Target, the large ribosomal subunit protein uL5 from Bacteria: MTFKPLQQLYTEKAIPELKKALKRENVMSLPRIEKVVVNVGMGRVRKEKALIQQIEHDITNITGQKPAPTKSRQSIAGFGLRQGEVVGMRVTLRGKRMYDFLDRLIHIALPRTRDFRGIKPETLDQQGNLSIGIAEQIAFPEVTQEKSDKIFGFQVVITTSAKTKEEGMALFRALQFPIQTKTT
Starting binder, a 93-residue minibinder: GKSEDELIEEISELYEELRGKMKRKKGESKLDWLMRILLEIAEENPEIMNEEGLKAFGMVLLEQANMMMIDEDEVVKNAPKLVKKLKEVMERQ

Here is the predicted structure of the unmutated complex.
């Protein structure tokens, strides 16, 4: 399966398209993807060390980067919770690893998702950022099914330099993200 | 009764189910949406609303807010209104 890497696509096709769509000449003023954050919720498995290690292993294989636990910074008195509770695992991707991950997300993981019909436009927020939920980590080819282990989901947040939803939409369409369109 | 960890699991499963059914309203913040779903879980399942249940709801709130990248300061500021409503559910039993 052959596709143009997303980083190359941005430079060769997206930049010219964005200049025209946004009526800007300065490349540095165009929106771009800044980072990708992968979040895994840990509440259901936080005391099962073997499952935590599997999640860490799978996310490391998927992203190329070891995730870190996310802990609460403050207590919330009405709930009786103390600070320092582990709430999840997170990895932040930038640069080449970010683009490599997005290439696999778009071209492999999302098409493997049951009933995938494109990314809904409403998941793009007013700041031009995109959030995508992955129900099953096995959608990624880096995950093996040799063990009878628990399937877990995670969330992918794509942060951009866009200032508005319209700028973000133009960016993701220029990058050929599979965003739903209405048929005419 | 169920332990805090068992309740976290149960509430998390219910959250995943209801999130698919309870769409975010136009103009509703992510945090308000999250809290609305959690309140619905409590209203539909009042038997879990004891001290362990309250802690479990707090943990699920923190976990889900983190996954949505909601600033923890915003969560702490707004959590008291959810706490109040959850305690009202507890008292109606």
């Amino acid at each position: 399966m052959t596709f143009k890497p997303l980083q190359q696509l941005y430079t060769e096709k997206a930049i010219p398209e964005l200049k025209k769509a946004l009526k800007r000449e300065n490349v540095m003023s165009l929106p771009r993807i800044e980072k990708v954050v992968v979040n895994v919720g840990m509440g259901r498995v936080r005391k099962e060390k073997a499952l935590i290690q599997q999640i860490e292993h799978d996310i490391t294989n998927i992203t190329g980067q070891k995730p870190a636990p996310t802990k609460s910074r403050q207590s919330i008195a009405g709930f009786g919770l103390r600070q320092g509770e582990v709430v999840g695992m997170r990895v932040t991707l930038r640069g080449k690893r970010m683009y490599d991950f997005l290439d696999r997300l778009i071209h492999i993981a999302l098409p493997r998702t049951r009933d995938f019909r494109g990314i809904k436009p409403e998941t793009l927020d007013q700041q031009g950022n995109l959030s995508i939920g992955i129900a099953e980590q096995i959608a990624f080819p880096e995950v093996t099914q040799e063990k009878s282990d628990k399937i877990f989901g995670f969330q992918v947040v794509i942060t951009t330099s866009a200032k508005t939803k319209e700028e973000g939409m133009a960016l993701f369409r220029a990058l050929q993200f599979p965003i739903q369109t209405k048929t005419t | 009764g169920k332990s805090e960890d068992e309740l976290i699991e149960e509430i998390s499963e219910l959250y995943e189910e209801l999130r698919g059914k309870m769409k975010r309203k136009k103009g509703e913040s992510k945090l308000d949406w999250l809290m609305r779903i959690l309140l619905e879980i409590a209203e539909e399942n009042p038997e879990i609303m004891n001290e362990e249940g309250l802690k479990a709801f707090g943990m699920v709130l923190l976990e889900q807010a983190n996954m949505m990248m909601i600033d923890e300061d915003e969560v702490v500021k707004n959590a008291p209104k959810l706490v109040k409503k959850l305690k009202e559910v507890m008292e109606r039993q």

The site on uL5 combines several surfaces. Loops carry the positive charges of Arg44, Arg46, Lys47 and Arg73; Ile76, Phe79 and Leu81 form a greasy stretch; and strands contribute Val37, Asn39, Thr70, Val87 and Arg90. The binder's helix 1 lies by Arg44 to Lys47, helix 3 crosses the middle, and helix 4 runs along residues 72 to 79. Every structure and binding effect described here is calculated, not measured, and would need experiments to confirm it. Each mutant is compared with the parent, the best design so far.

The first mutant combines E4A and N66W. Glu4, on helix 1, forms a salt bridge with the target's Arg46. Asn66, on helix 3, sits against Thr70 and Val87 and hydrogen-bonds to Arg90 through both its side chain and its backbone. Together the replacements are predicted to be helpful, and the mutant becomes the parent. Ala4 touches nothing, while Trp66 keeps the backbone hydrogen bond and spreads over Asn39, Thr70, Val87, Gly88, Met89 and Arg90. The broad aromatic surface probably outweighs the lost salt bridge, though the two effects are not separated.

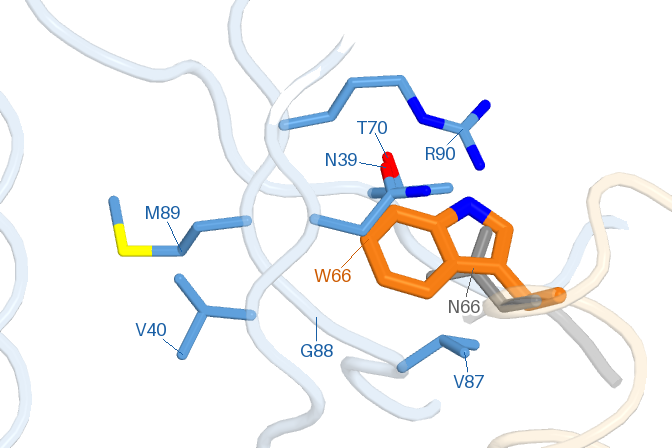
N66W beside the target's Asn39, Thr70, Val87 and Arg90, with the old side chain in gray, the new one in orange and the target's residues in blue. The close-ups each come from a single predicted structure, whose polar contacts are dashed; the text counts only contacts that most of the models share.

Next comes E72Q, on helix 4. Glu72 forms a salt bridge with the target's Arg73, rests on Ser72 and Arg73, and its side chain hydrogen-bonds to the backbone of Arg73 and Gln74. The mutant is a poorer predicted binder, so the parent stays. Gln72 still lies on Ser72 and Arg73 and hydrogen-bonds to the backbone of Lys71 and Arg73, but it has no charge to pair with Arg73, which likely explains the loss.

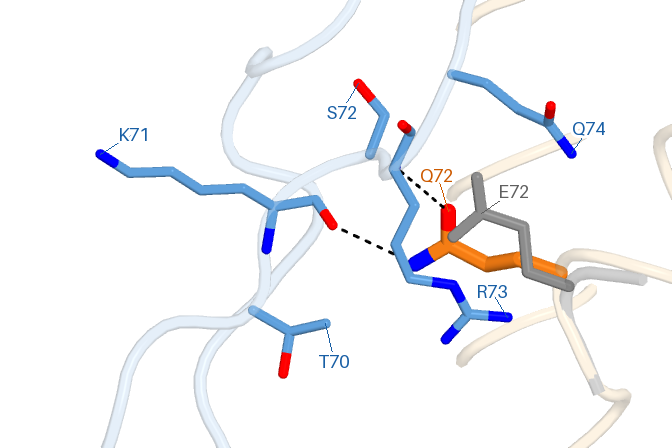
E72Q beside the target's Lys71, Ser72, Arg73 and Gln74.

The same Glu72, with the same contacts, is now exchanged for a large aromatic residue: E72W. The modelled interface deteriorates, and the parent is kept. Trp72 reaches Ser72 and Val87 but loses the salt bridge and the hydrogen bonds. Size seems a poor substitute for negative charge beside Arg73.

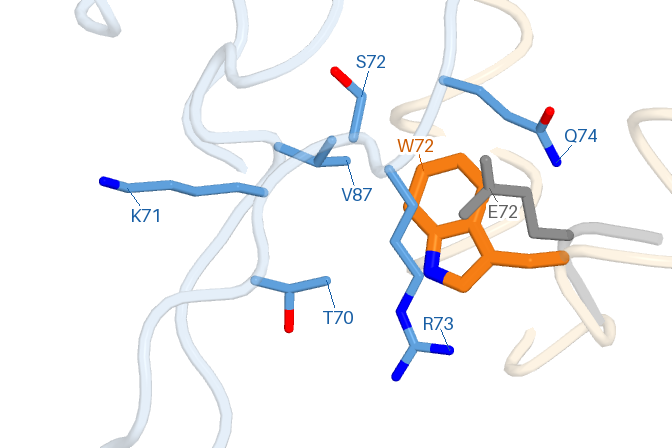
E72W beside the target's Ser72, Arg73, Gln74 and Val87.

K81E reverses a charge on helix 4, where the binder's Lys81 has no steady contact with the target. This replacement is predicted to be helpful and is carried forward. Glu81 touches nothing either. The only contact gained is between the binder's Met59 and the target's Leu81, so the contacts do not really explain the improvement.

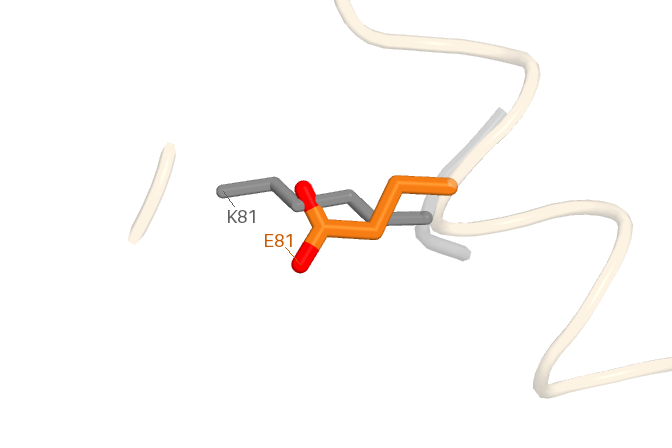
K81E on the binder's helix 4, with no target residue close enough to be drawn.

Three helix 3 replacements follow together: L54R, M59F and E63P. Leu54 lies on the target's Phe79; Met59 covers Arg46, Leu81 and Glu85; Glu63 sits on Gly41 and its side chain hydrogen-bonds to the backbone of Met42. The combination is predicted to be severely harmful, and it is dropped. Arg54 hydrogen-bonds to the backbone of Gly78, Phe59 touches Arg46, Gly80 and Leu81, and Pro63 meets Gly43 and Val87. Proline cannot make the side-chain hydrogen bond and tends to disturb a helix, so it is a plausible culprit, but the three are not tested apart.

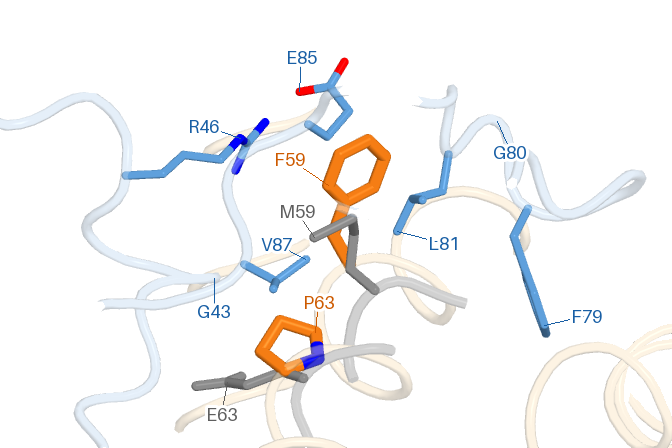
M59F and E63P beside the target's Gly43, Arg46, Leu81, Glu85 and Val87.

Another triple mutant carries K30Y and W33Y on helix 2 and G53A on helix 3. Lys30 forms a salt bridge with the target's Asp125; Trp33 and Gly53 touch nothing. Despite that salt bridge, the mutant is a better predicted binder and becomes the parent. None of the new residues contacts the target. Elsewhere, Met67 now reaches Gly41 and Met68 reaches Ser131 and Gln155. Alanine favors helix more than glycine does, which may help, but the contacts do not show which replacement matters.

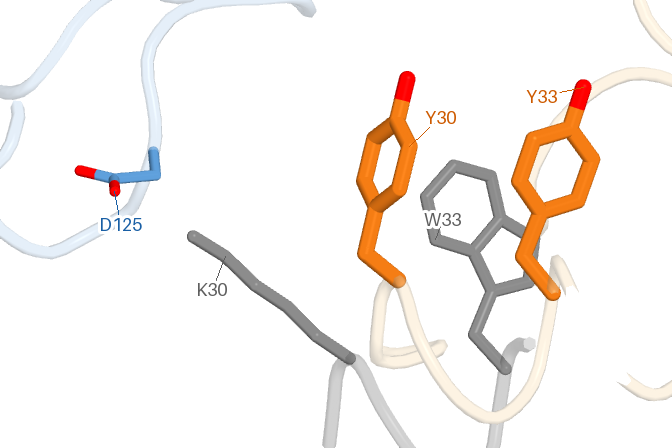
K30Y and W33Y near the target's Asp125.

The next mutant has E63S, E72D and V83N. Glu63 sits on the target's Gly41 and hydrogen-bonds to the backbone of Met42 and Gly43; Glu72 has its salt bridge and hydrogen bonds around Arg73; Val83, on helix 4, lies on Gly78 and Phe79. The modelled interface deteriorates badly, and the parent remains. Ser63 hydrogen-bonds to the backbone of Val87 instead, Asp72 only grazes Gln74, and Asn83 keeps its neighbors while adding a hydrogen bond to the backbone of Gly78. Asp72 retains the charge, but its shorter side chain probably falls short of Arg73; the other two changes may also contribute.

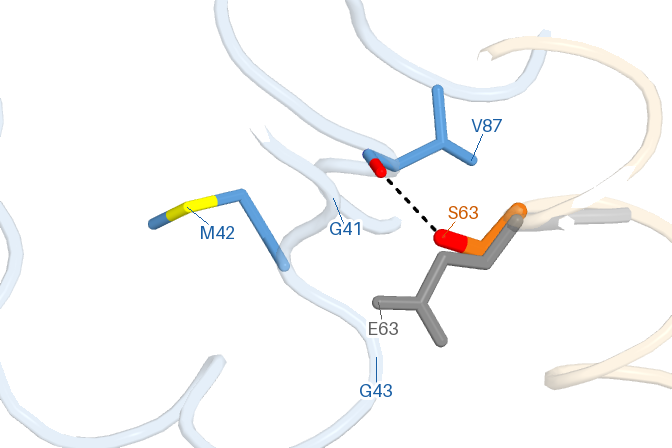
E63S beside the target's Gly41, Met42, Gly43 and Val87.

I8E, L54M and M59L are tried together. Ile8, on helix 1, rests on the target's Arg44, Leu54 lightly touches Gly78 and Phe79, and Met59 lies on Glu85. The set is predicted to be essentially harmless, but with no clear gain the parent is kept. Glu8 forms a salt bridge with Arg46 just as the binder's Asp5 loses its own, Met54 settles on Phe79, and Leu59 covers Leu81 and Glu85. One acid replacing another at Arg46 may be why little changes.

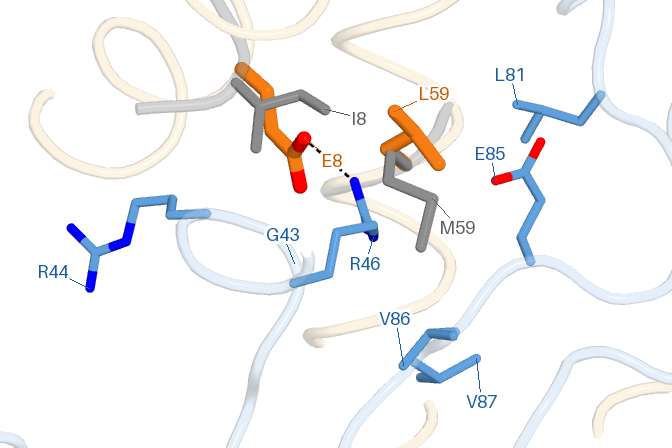
I8E and M59L beside the target's Arg44, Arg46, Leu81 and Glu85.

D5E, E63Y and A79G come next. Asp5 forms salt bridges with the target's Arg46 and Lys47, Glu63 holds Gly41 and the backbone of Met42 and Gly43, and Ala79, on helix 4, sits on Phe79. This mutant is a far poorer predicted binder and is set aside. Glu5 preserves both salt bridges. Tyr63 lies on Gly41, Gly43 and Val87 without the hydrogen bonds, and Gly79 has only slight contact with Ile76 and Phe79. Losing Glu63's hydrogen bonds or Ala79's small greasy surface could each be responsible.

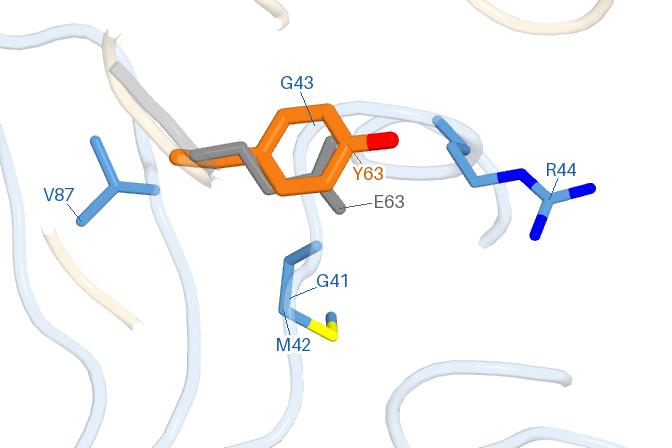
E63Y beside the target's Gly41, Met42, Gly43 and Val87.

I8L, G58V and D73A form another set. Ile8 rests on the target's Arg44, Gly58 on helix 3 lightly meets Phe79 and Leu81, and Asp73 on helix 4 hydrogen-bonds to Gln74. The replacements are predicted to be strongly harmful, leaving the parent unchanged. Leu8 still covers Arg44, and Val58 gains Ile76 and Phe79, but Ala73 touches nothing. The missing hydrogen bond to Gln74 is one likely cost; the bulk of Val58 may be another.

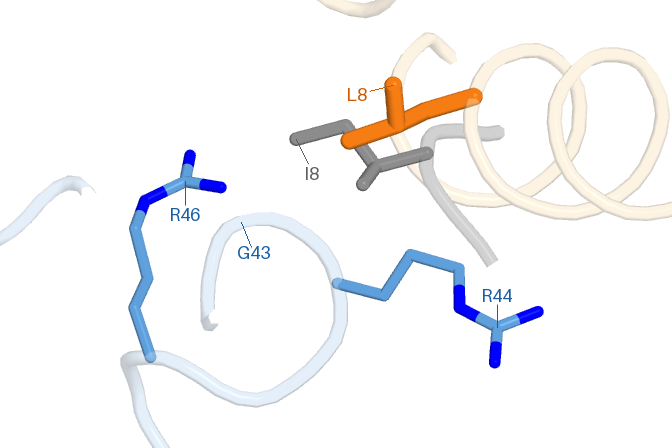
I8L beside the target's Gly43, Arg44 and Arg46.

Three central contacts change in W66F, M67Y and V76F. Trp66 spans the target's Asn39 to Arg90 patch, Met67 lies on Asn39, Gly41 and Gln155 with a backbone hydrogen bond to Asn39, and Val76 rests on Gln74 and Ile76. The modelled interface collapses in the ranking, and the parent stands. The model finds no dependable placement for this binder, so its new contacts cannot be read. Changing the size of three buried side chains at once may spoil the fit, but no single one can be blamed.

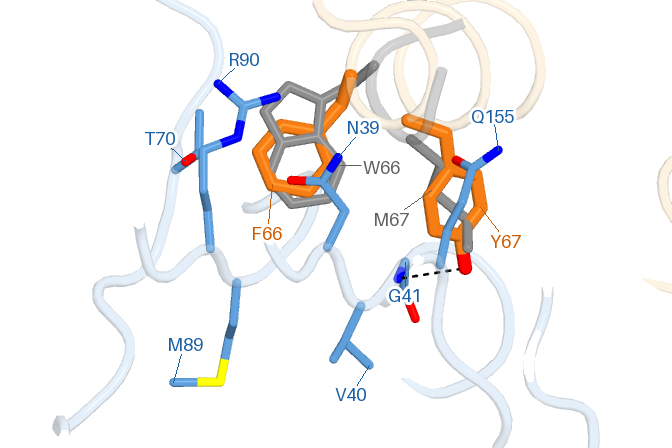
W66F and M67Y beside the target's Asn39, Gly41, Thr70, Arg90 and Gln155.

I8L returns with L18Q and M69E. Ile8 covers the target's Arg44, Leu18 on helix 1 touches nothing, and Met69, in a loop, lies on Val37, Arg90 and Val157. The outcome is predicted to be about level, and the parent is retained. Leu8 stays on Arg44 and Gln18 remains free of the target. Glu69 keeps Val37 and Val157, hydrogen-bonds to Asn39 and forms a salt bridge with Arg90. That new polar pairing probably offsets the lost greasy surface of methionine.

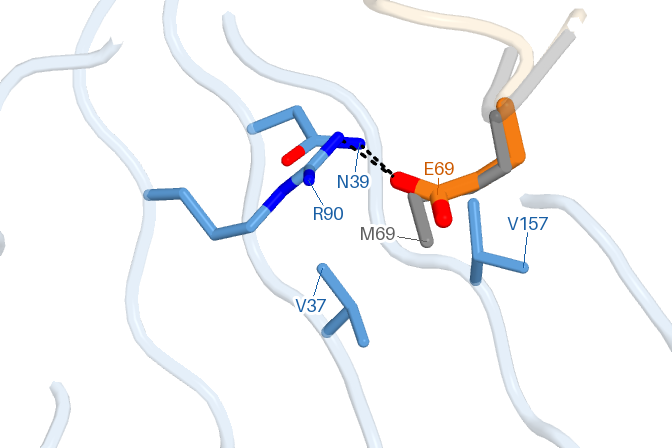
M69E beside the target's Val37, Asn39, Arg90 and Val157.

L54P and E63N are paired on helix 3. Leu54 makes slight contact with the target's Gly78 and Phe79, while Glu63 sits on Gly41 and hydrogen-bonds to the backbone of Met42 and Gly43. The pair makes a poorer predicted binder and is not adopted. Pro54 keeps its light touch. Asn63 stays on Gly41, but its hydrogen bond moves to the backbone of Val87. The shorter, uncharged side chain may serve the 42 to 43 loop less well, though proline could also be at fault.

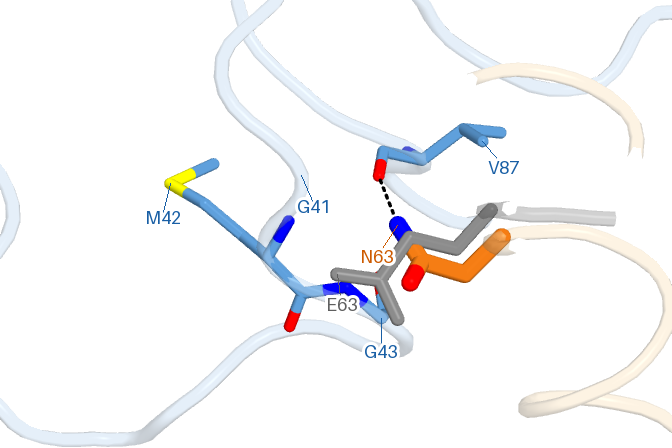
E63N beside the target's Gly41, Met42, Gly43 and Val87.

L62N, A79G and L82N alter three greasy positions. Leu62, on helix 3, lies on the target's Ile76 and Leu81; Ala79 and Leu82, on helix 4, both sit on Phe79. Predicted binding suffers heavily, so the parent continues. Asn62 still meets Ile76 and Leu81, but Gly79 and Asn82 are left with only faint contact at Phe79. Polar side chains against greasy neighbors are the likely problem, with the blame unshared between positions.

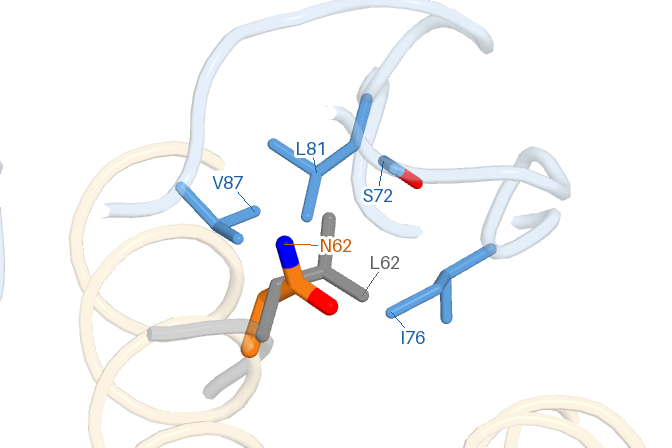
L62N beside the target's Ile76, Leu81 and Val87.

I8T and E72S are combined. Ile8 rests on the target's Arg44, and Glu72 holds Arg73 by its salt bridge and hydrogen bonds. The double mutant is predicted to be very harmful and goes no further. Thr8 touches nothing, and Ser72 reaches only Gln74. Serine is too short and uncharged to replace glutamate here, and the lost cover on Arg44 may add to the cost.

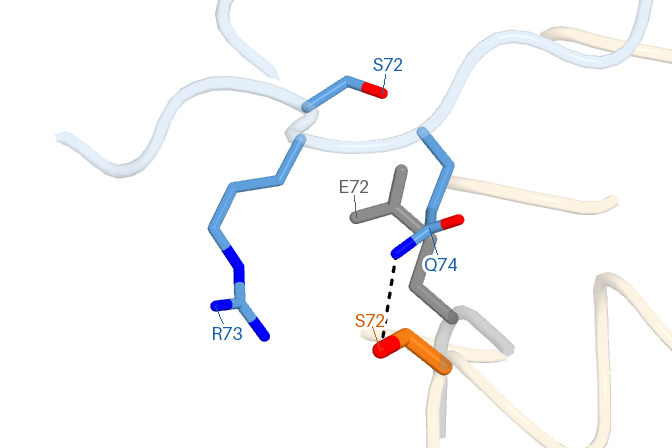
E72S beside the target's Ser72, Arg73 and Gln74.

L62H tests position 62 alone, where Leu62 lies on the target's Ile76 and Leu81. The mutant is a much poorer predicted binder, and the parent is unchanged. His62 keeps Ile76 but loses Leu81. A polar ring probably suits this greasy patch badly.

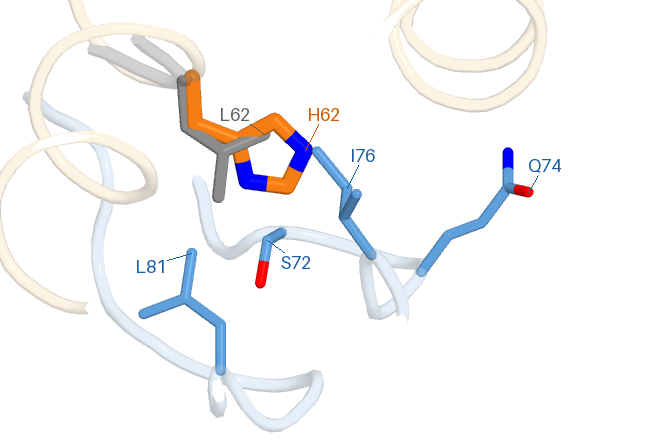
L62H beside the target's Gln74, Ile76 and Leu81.

W66I and E72Q are the last pair. Trp66 covers the target's Asn39, Thr70, Val87, Gly88, Met89 and Arg90 and makes a backbone hydrogen bond to Arg90; Glu72 pairs with Arg73. Here the modelled interface deteriorates sharply, and the parent is kept. Ile66 retains Thr70, Val87 and the backbone hydrogen bond, but not the rest of the patch; Gln72 again lacks the salt bridge. Since E72Q alone is less damaging in an earlier parent, the smaller Ile66 probably adds its own cost.

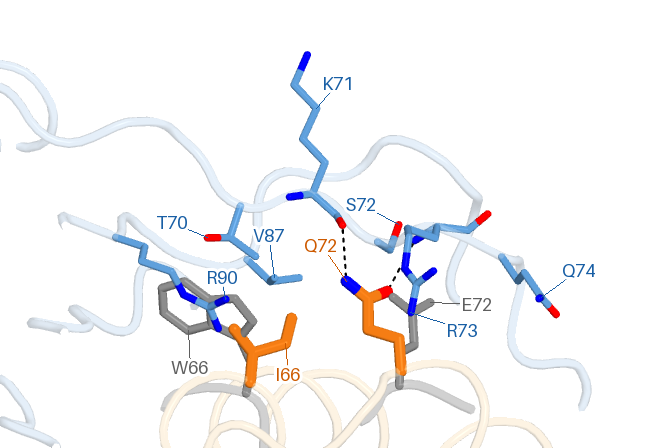
W66I and E72Q beside the target's Thr70, Arg73, Val87 and Arg90.

The best design is therefore the parent carrying E4A, N66W, K81E, K30Y, W33Y and G53A, and it is predicted to bind far better than the starting binder.

Final binder: GKSADELIEEISELYEELRGKMKRKKGESYLDYLMRILLEIAEENPEIMNEEALKAFGMVLLEQAWMMMIDEDEVVKNAPELVKKLKEVMERQ

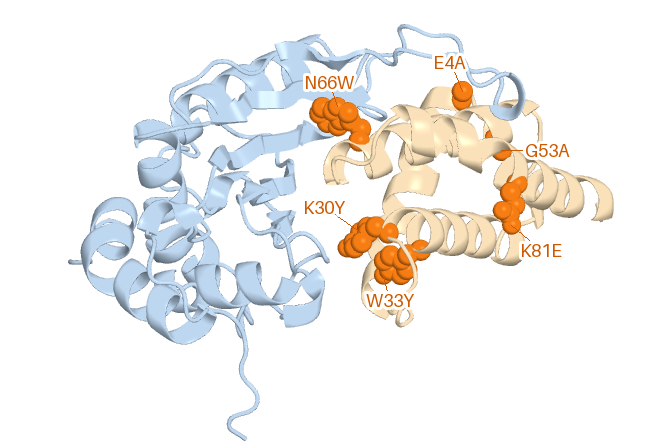
The whole final complex, with the target in pale blue, the binder in pale orange and the side chains that differ from the start as orange spheres.

The predictions favor a binder that matches each part of this site with its own chemistry. At position 72, glutamate suits the target's Arg73: glutamine and tryptophan each cost predicted binding alone, and aspartate and serine appear only in poorer combinations. At position 62, a greasy leucine belongs against Ile76 and Leu81; histidine alone is strongly harmful, and asparagine also appears in a failing set. At position 66, a broad tryptophan over the Asn39 to Arg90 patch is favored, though its gain arrives with E4A, and phenylalanine and isoleucine are tested only alongside other changes.

Glutamate at position 63 is the best choice seen beside the Met42 to Gly43 loop, since proline, serine, tyrosine and asparagine all occur in poorer mutants, though never alone. Ala79, Leu82 and Val83 give helix 4 a greasy face for Phe79; glycine or polar residues there are best avoided, with the same caution. Other places look more forgiving: position 8 accepts leucine or glutamate, and position 69 accepts glutamate near Arg90, in combinations that come out level. Finally, K81E shows that a replacement can improve the prediction without touching the target, so contacts alone are an incomplete guide.